Q: The target is a DUF6948 domain-containing protein from Xanthomonadales, possibly just one domain of it: MTAKKTASRPVIVCTEHRGVFFGYADDTSGNTIKLERARMAIRFGTTRGLVELAETGPTSSSKVSARADVDIRKVTAVFEVTPAAVEKWENA

The starting binder is a nanobody, numbered sequentially along its chain: QVQLQESGGGLVQAGGSLRLSCAASGNISSIDYMGWYRQAPGKEREFVAAIYSNGRIYYADSVKGRFTISRDNAKNTVYLQMNSLKPEDTAVYYCASDWRQYWGQGTQVTVSS

A model of the two together, with the target as the first chain:
Amino acid sequence: MTAKKTASRPVIVCTEHRGVFFGYADDTSGNTIKLERARMAIRFGTTRGLVELAETGPTSSSKVSARADVDIRKVTAVFEVTPAAVEKWENA
Amino acid sequence: QVQLQESGGGLVQAGGSLRLSCAASGNISSIDYMGWYRQAPGKEREFVAAIYSNGRIYYADSVKGRFTISRDNAKNTVYLQMNSLKPEDTAVYYCASDWRQYWGQGTQVTVSS
Repeated sequence: MTAKKTASRPVIVCTEHRGVFFGYADDTSGNTIKLERARMAIRFGTTRGLVELAETGPTSSSKVSARADVDIRKVTAVFEVTPAAVEKWENA
Repeated sequence: QVQLQESGGGLVQAGGSLRLSCAASGNISSIDYMGWYRQAPGKEREFVAAIYSNGRIYYADSVKGRFTISRDNAKNTVYLQMNSLKPEDTAVYYCASDWRQYWGQGTQVTVSS
């Protein structure tokens, strides 16, 4: 059986230890997610919390990490990220 | 490998309309997302509109009600119908697929007052 690679899509992944990561994943169905070019939210910089990071993206008050590939373990939530928010994450 | 080609840009008066096209070719069977972005001189590139493979559509607030994205699957082409154009819509418009992994070369849209 040949595994079919799907396009990586942008998500925010939350972890048990309050980690919040933006990045790209091709499979979010399990408790471990491989996240490419991930950036951690160091400071949300939002007035409506985590959901704002997924809907409209980081702000001028946000602080995000450099990019790294990471295997996220103990996933607690996965958020779809809007195209507008992706642009903000990529330019932060 | 996906190639994207924009067309349909040009000069138009404020209040006018223009239709952009983005034709995709190459290894297109797995494309999940096609979107339009724009960049005006001296500004950051911004998101405009997108259509997903499942048909879902998203618009930036600045263009809602004026722009319409659509897809012709037989031609592997995405369209951006731009109505009620304003001078602030002047920009190079880029088509992108696979979440900004593949980009076209851009097409200039100039809206004169």

Where do they meet?

A: The site spans target helix residues between Pro83 and Asn91, with neighboring strands and loops. Binder Tyr33, Phe47, Tyr52, Tyr58 and Trp99 gather around target Pro83, while binder Arg56 and Arg100 pair with target Glu80 and Glu87, respectively. All structures here are modeled, so every effect on binding is a prediction, not a measurement.

Q: What do the binder mutations Tyr33→Phe and Arg100→Tyr do? Tyr33, in CDR1, rests on target Pro83; Arg100, in CDR3, touches target Glu90 besides its salt bridge.

A: The pair is predicted to be helpful and becomes the baseline. Phe33 stays on Pro83, while Tyr100 packs against target Val86 and Glu90 and hydrogen-bonds to Glu87, including its backbone. These contacts may outweigh the lost salt bridge, though either mutation could be responsible.

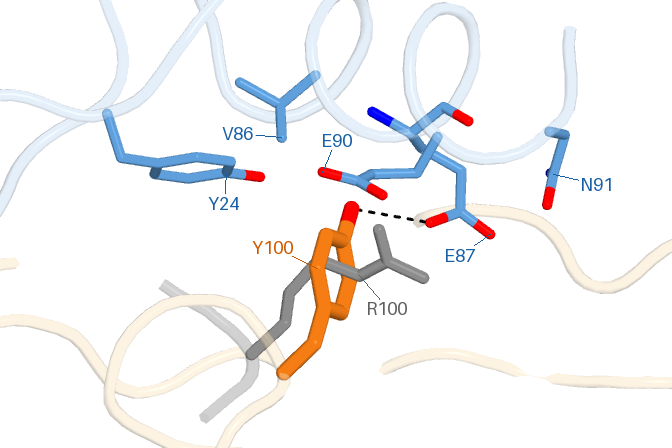
Arg100→Tyr near target Val86, Glu87 and Glu90, with the old side chain gray, the new one orange and target residues blue. Each close-up shows one of several predicted models, with close polar atoms joined by dashes; the text counts only contacts that most of the models share.

Q: What about Tyr58→Met in CDR2, where the ring lies against target Thr82 and Pro83?

A: It is predicted to destabilize the complex, so Tyr58 stays. No reliable binding pose emerges. A flexible methionine probably replaces a flat ring poorly against proline.

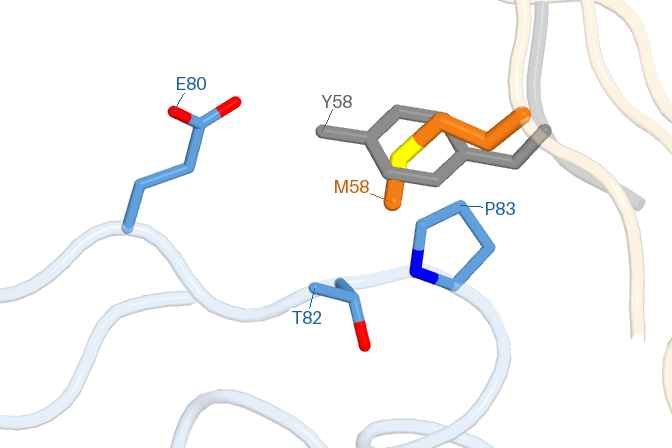
Tyr58→Met beside target Thr82 and Pro83.

Q: And Phe33→Leu with Trp99→Phe? Phe33 touches target Pro83, and Trp99, in CDR3, contacts target Pro10, Tyr24, Pro83 and Val86.

A: This variant is predicted to be harmful and is dropped. Its placement is uncertain. Both side chains shrink, plausibly covering less hydrophobic surface, but their effects cannot be separated.

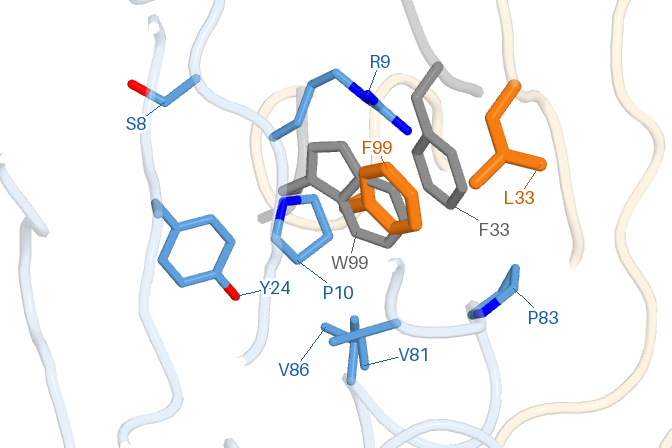
Trp99→Phe and Phe33→Leu near target Pro10, Tyr24, Pro83 and Val86.

Q: Gln101, in CDR3, has no steady target contact. How does Gln101→Arg fare?

A: It is predicted to stabilize the complex and joins the baseline. Arg101 forms a salt bridge with target Glu36, and binder Tyr100 gains packing on target Glu87. The new charge pair likely outweighs repulsion from nearby target Arg37.

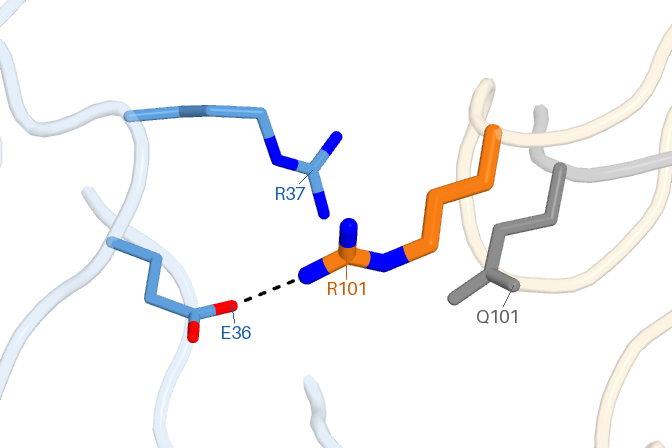
Gln101→Arg near target Glu36 and Arg37.

Q: What does Phe33→Tyr do, restoring the hydroxyl to the ring on target Pro83?

A: The reversal is predicted to be harmful, so Phe33 remains. Tyrosine still packs on Pro83, and the contacts do not explain the difference. The hydroxyl may be costly to bury there.

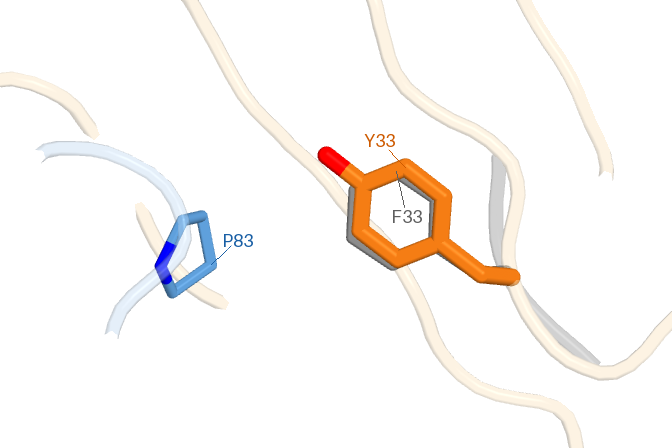
Phe33→Tyr against target Pro83.

Q: How about Ser29→Val, Ala50→Gly and Tyr58→Phe together? Ser29 in CDR1 and Ala50 in CDR2 lack steady target contacts; Tyr58 now touches target Pro83.

A: The combination is predicted to be helpful, and all three are kept. Phe58 retains the contact, while Val29 and Gly50 gain none. A less polar ring or altered loop shape might contribute, but the contacts single out no cause.

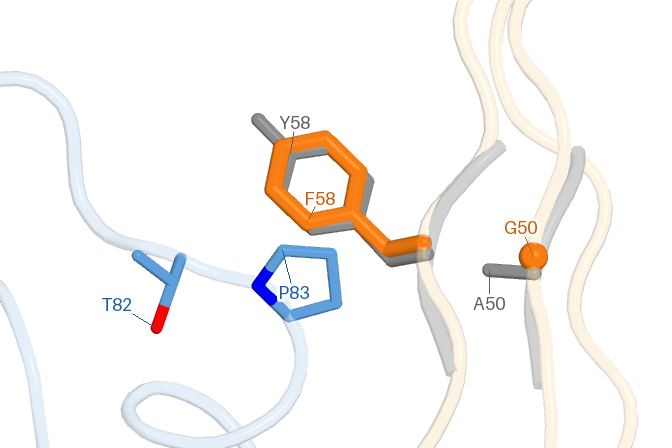
Tyr58→Phe and Ala50→Gly near target Thr82 and Pro83.

Q: Take Phe58→Val with Asp98→Asn. Phe58 rests on target Pro83, and Asp98, in CDR3, grazes target Ser8 and Arg37.

A: These are predicted to destabilize the complex strongly and are discarded. Val58 still reaches Pro83, Asn98 brushes Arg37, and binder Asp32 gains a hydrogen bond to the target Ser8 backbone. The smaller packing surface, the lost charge or both may be to blame.

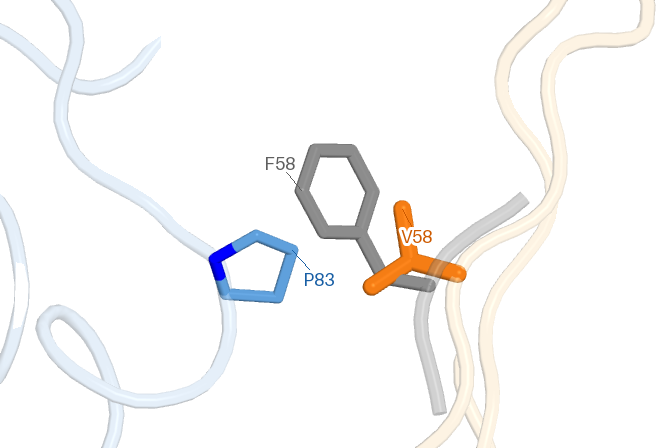
Phe58→Val beside target Pro83.

Q: What follows from Ser97→Thr and Tyr100→Asp in CDR3? Ser97 has no steady target contact, while Tyr100 packs along the target helix and hydrogen-bonds to its Glu87.

A: This variant is predicted to stabilize the complex and becomes the baseline. Neither new residue holds a steady target contact. However, binder Arg101 leaves target Glu36 and Arg37 to form salt bridges with target Glu87 and Glu90, also packing on Glu90. The gain plausibly comes from this repositioning, which either mutation might promote.

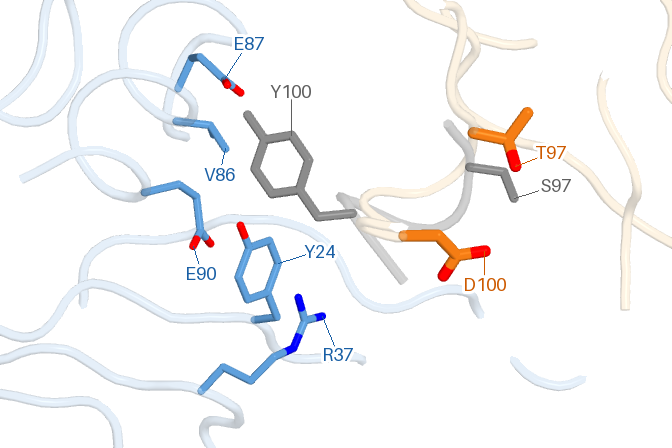
Tyr100→Asp and Ser97→Thr near target Val86, Glu87 and Glu90.

Q: And Ser30→Arg, at a CDR1 position without a steady target contact?

A: It is predicted to be harmless but brings no clear gain, so Ser30 stays. Arg30 packs on target Thr6, a peripheral contact that seems to add little.

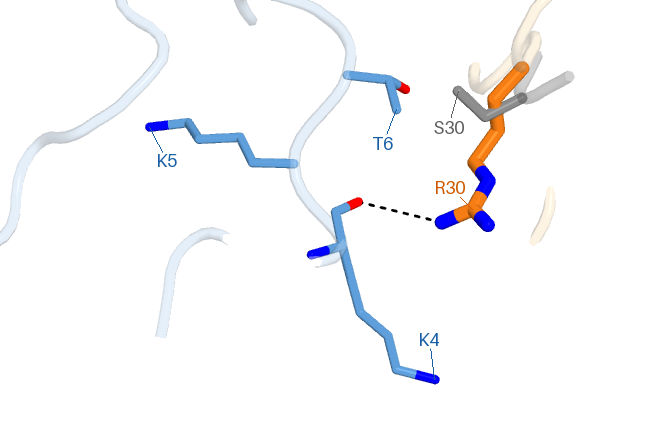
Ser30→Arg near target Lys4, Lys5 and Thr6.

Q: Consider Phe33→Tyr, Phe58→Leu and Asp98→Phe. Both phenylalanines contact target Pro83, Phe58 also meets target Thr82, and Asp98 skims target Ala7.

A: The set is predicted to be very harmful and is rejected. The binder shifts. Tyr33 and Leu58 touch Pro83, and Phe98 lands on target Pro10, Pro83 and Val86. Binder Trp99 loses Pro10 and Pro83, and binder Arg45 loses its salt bridge to target Glu87, despite new contacts around target Lys5 and Thr6. Phe98 may be displacing the tryptophan, though the other mutations could contribute.

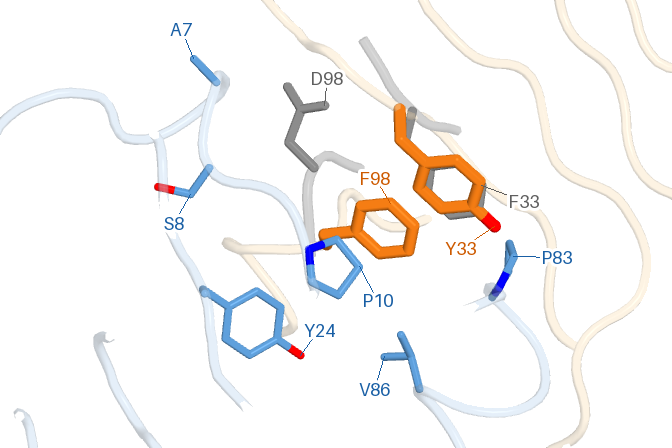
Asp98→Phe and Phe33→Tyr near target Pro10, Pro83 and Val86.

Q: What about Asp98→His alone, again replacing that light touch on target Ala7?

A: It is predicted to destabilize the complex, and Asp98 is retained. His98 packs on target Pro83 and Val86, so added contact need not help. It may crowd the patch that binder Trp99 uses, or the loop may favor aspartate's charge.

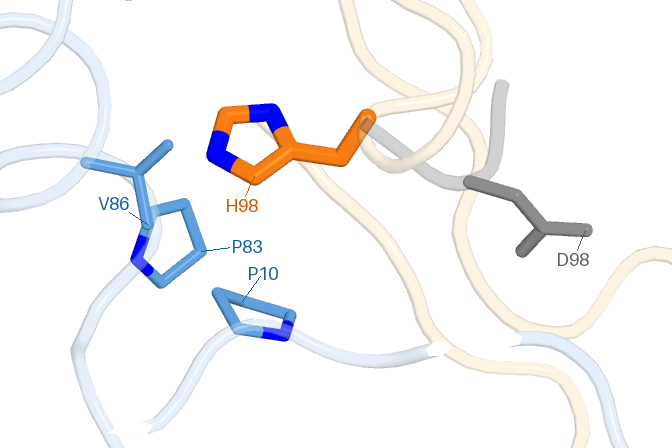
Asp98→His near target Pro83 and Val86, with the old binder laid onto the new pose.

Q: How do Ser30→Asn, Arg56→Tyr and Arg101→Gln fare? Ser30 lacks steady contact, Arg56 in CDR2 pairs with target Glu80, and Arg101 with target Glu87 and Glu90.

A: They are predicted to be strongly harmful, leaving the baseline unchanged. The model finds no dependable pose. Removing both positive partners of those glutamates is a likely cause, although no mutation is isolated.

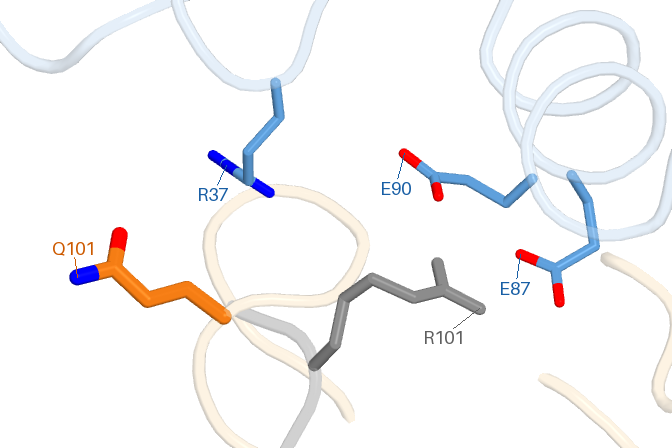
Arg101→Gln near target Glu87 and Glu90, with the variant laid onto the earlier design's pose.

Q: Trp99 covers target Pro10, Tyr24, Pro83 and Val86, and now makes a backbone hydrogen bond with target Arg37. What does Trp99→Leu do?

A: It is predicted to destabilize the complex greatly and is set aside. Leu99 keeps the prolines and valine but loses Tyr24 and the hydrogen bond. Binder Arg101 loses its salt bridges, and binder Asp100 approaches the like-charged target Glu90. The broad indole probably both fills this patch and positions CDR3.

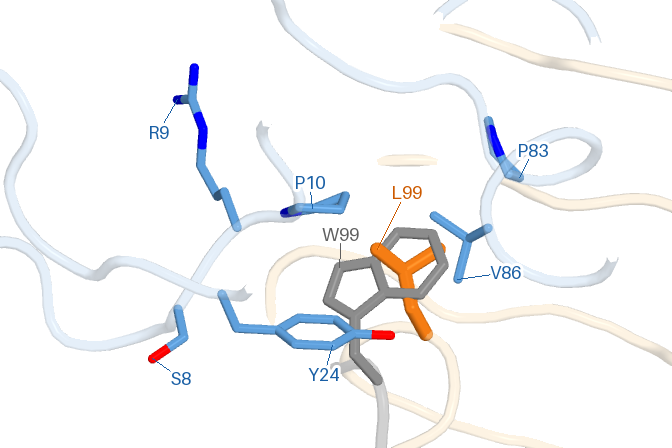
Trp99→Leu among target Pro10, Tyr24, Pro83 and Val86.

Q: And Phe33→Trp with Arg56→Asn, changing a ring on target Pro83 and the partner of target Glu80?

A: This pairing is predicted to be very harmful and is not kept. Trp33 still touches Pro83, but Asn56 has no steady contact. Binder Trp99 loses its hydrogen bond, and binder Arg101 its bridge to target Glu87. Binder Asp100 pairs with target Arg37 but nears target Glu90. Added bulk or lost charge could be unsettling the interface.

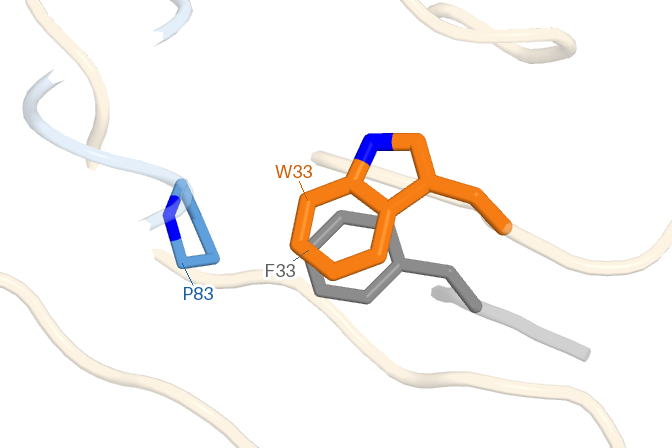
Phe33→Trp against target Pro83.

Q: What of Ser30→Arg, Arg56→Tyr and Phe58→Trp? Ser30 makes no steady contact, Arg56 bridges to target Glu80, and Phe58 lies on target Thr82 and Pro83.

A: Together they are predicted to destabilize the complex severely, so none carries forward. No trustworthy pose results. Since Arg30 alone makes little difference, the CDR2 mutations are the likelier causes.

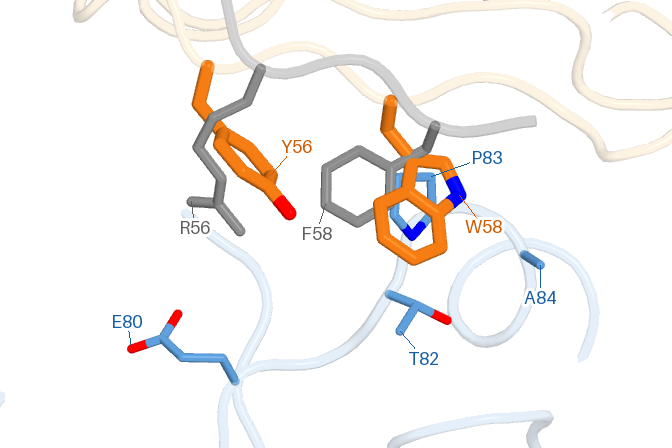
Phe58→Trp and Arg56→Tyr near target Glu80, Thr82 and Pro83.

Q: How does Trp99→Val fare, at the patch formed by target Pro10, Tyr24, Pro83 and Val86?

A: It is predicted to be highly harmful, and Trp99 stays. The binder cannot be placed with confidence. Valine is presumably too short to span the patch.

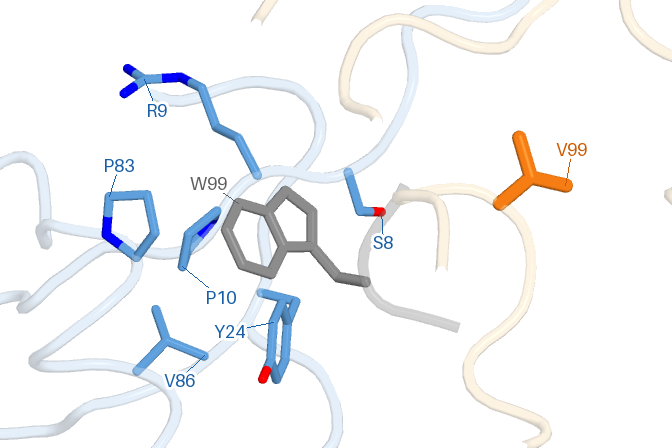
Trp99→Val near target Pro10, Tyr24, Pro83 and Val86, with the variant laid onto the earlier design's pose.

Q: Suppose Arg56→Gln accompanies Phe58→Trp, replacing the partner of target Glu80 and the ring on target Thr82 and Pro83.

A: The variant is predicted to be harmful and is dropped. Trp58 keeps both contacts, but Gln56 makes no steady one. Binder Arg101 loses its salt bridges, while binder Asp100 nears target Glu87 and Glu90. Poorer charge pairing is a plausible cause, though the larger ring may share responsibility.

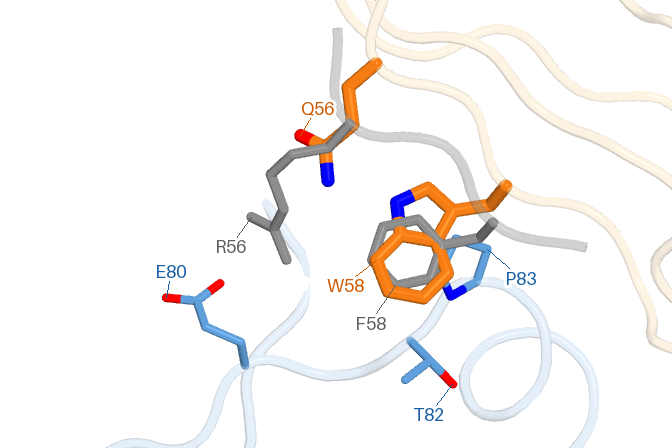
Phe58→Trp and Arg56→Gln near target Glu80, Thr82 and Pro83.

Q: And Phe58→Ile alone, at that same contact with target Thr82 and Pro83?

A: It is predicted to destabilize the complex strongly, so Phe58 remains. The pose is unresolved. As with methionine, hydrophobicity without a flat ring appears insufficient.

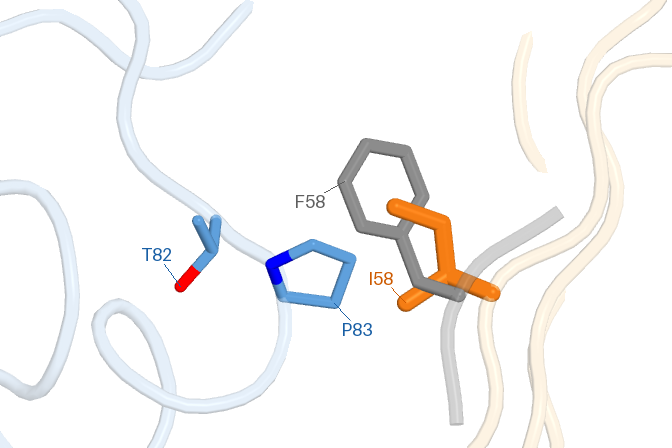
Phe58→Ile beside target Thr82 and Pro83.

Q: Which design comes out best overall?

A: The one carrying Ser29→Val, Tyr33→Phe, Ala50→Gly, Tyr58→Phe, Ser97→Thr, Arg100→Asp and Gln101→Arg. It is predicted to form a far more stable complex than the starting binder, with moderate confidence in the interface.

Its sequence is: QVQLQESGGGLVQAGGSLRLSCAASGNIVSIDFMGWYRQAPGKEREFVAGIYSNGRIFYADSVKGRFTISRDNAKNTVYLQMNSLKPEDTAVYYCATDWDRYWGQGTQVTVSS

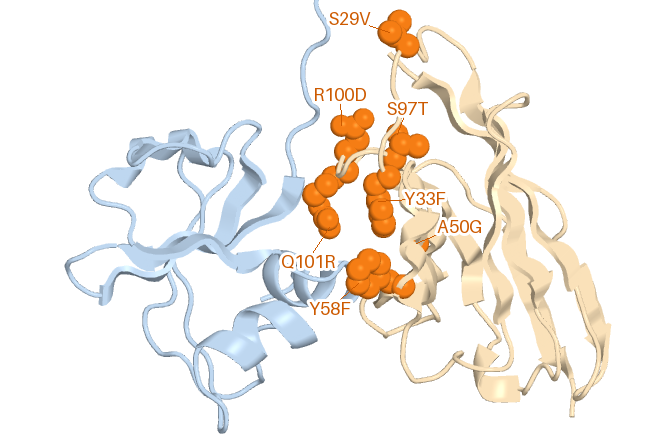
The whole final complex, with the target pale blue, the binder pale orange and side chains that differ from the start as orange spheres.

Q: What does this target want from a binder?

A: The predictions favor aromatic rings around target Pro83: phenylalanine at binder positions 33 and 58, and tryptophan at 99, which also reaches target Pro10, Tyr24 and Val86. Around that core, they favor positive partners for the glutamates: binder Arg101 for target Glu87 and Glu90, and binder Arg56 for target Glu80, although position 56 is never changed alone. Binder framework residues Tyr37, Glu44, Arg45 and Phe47 add contacts along the helix, but their importance is untested.

The predictions argue against aliphatic side chains at binder positions 58 and 99, a hydroxyl at 33, rings at 98, and changes that pull Arg101 away from the helix glutamates.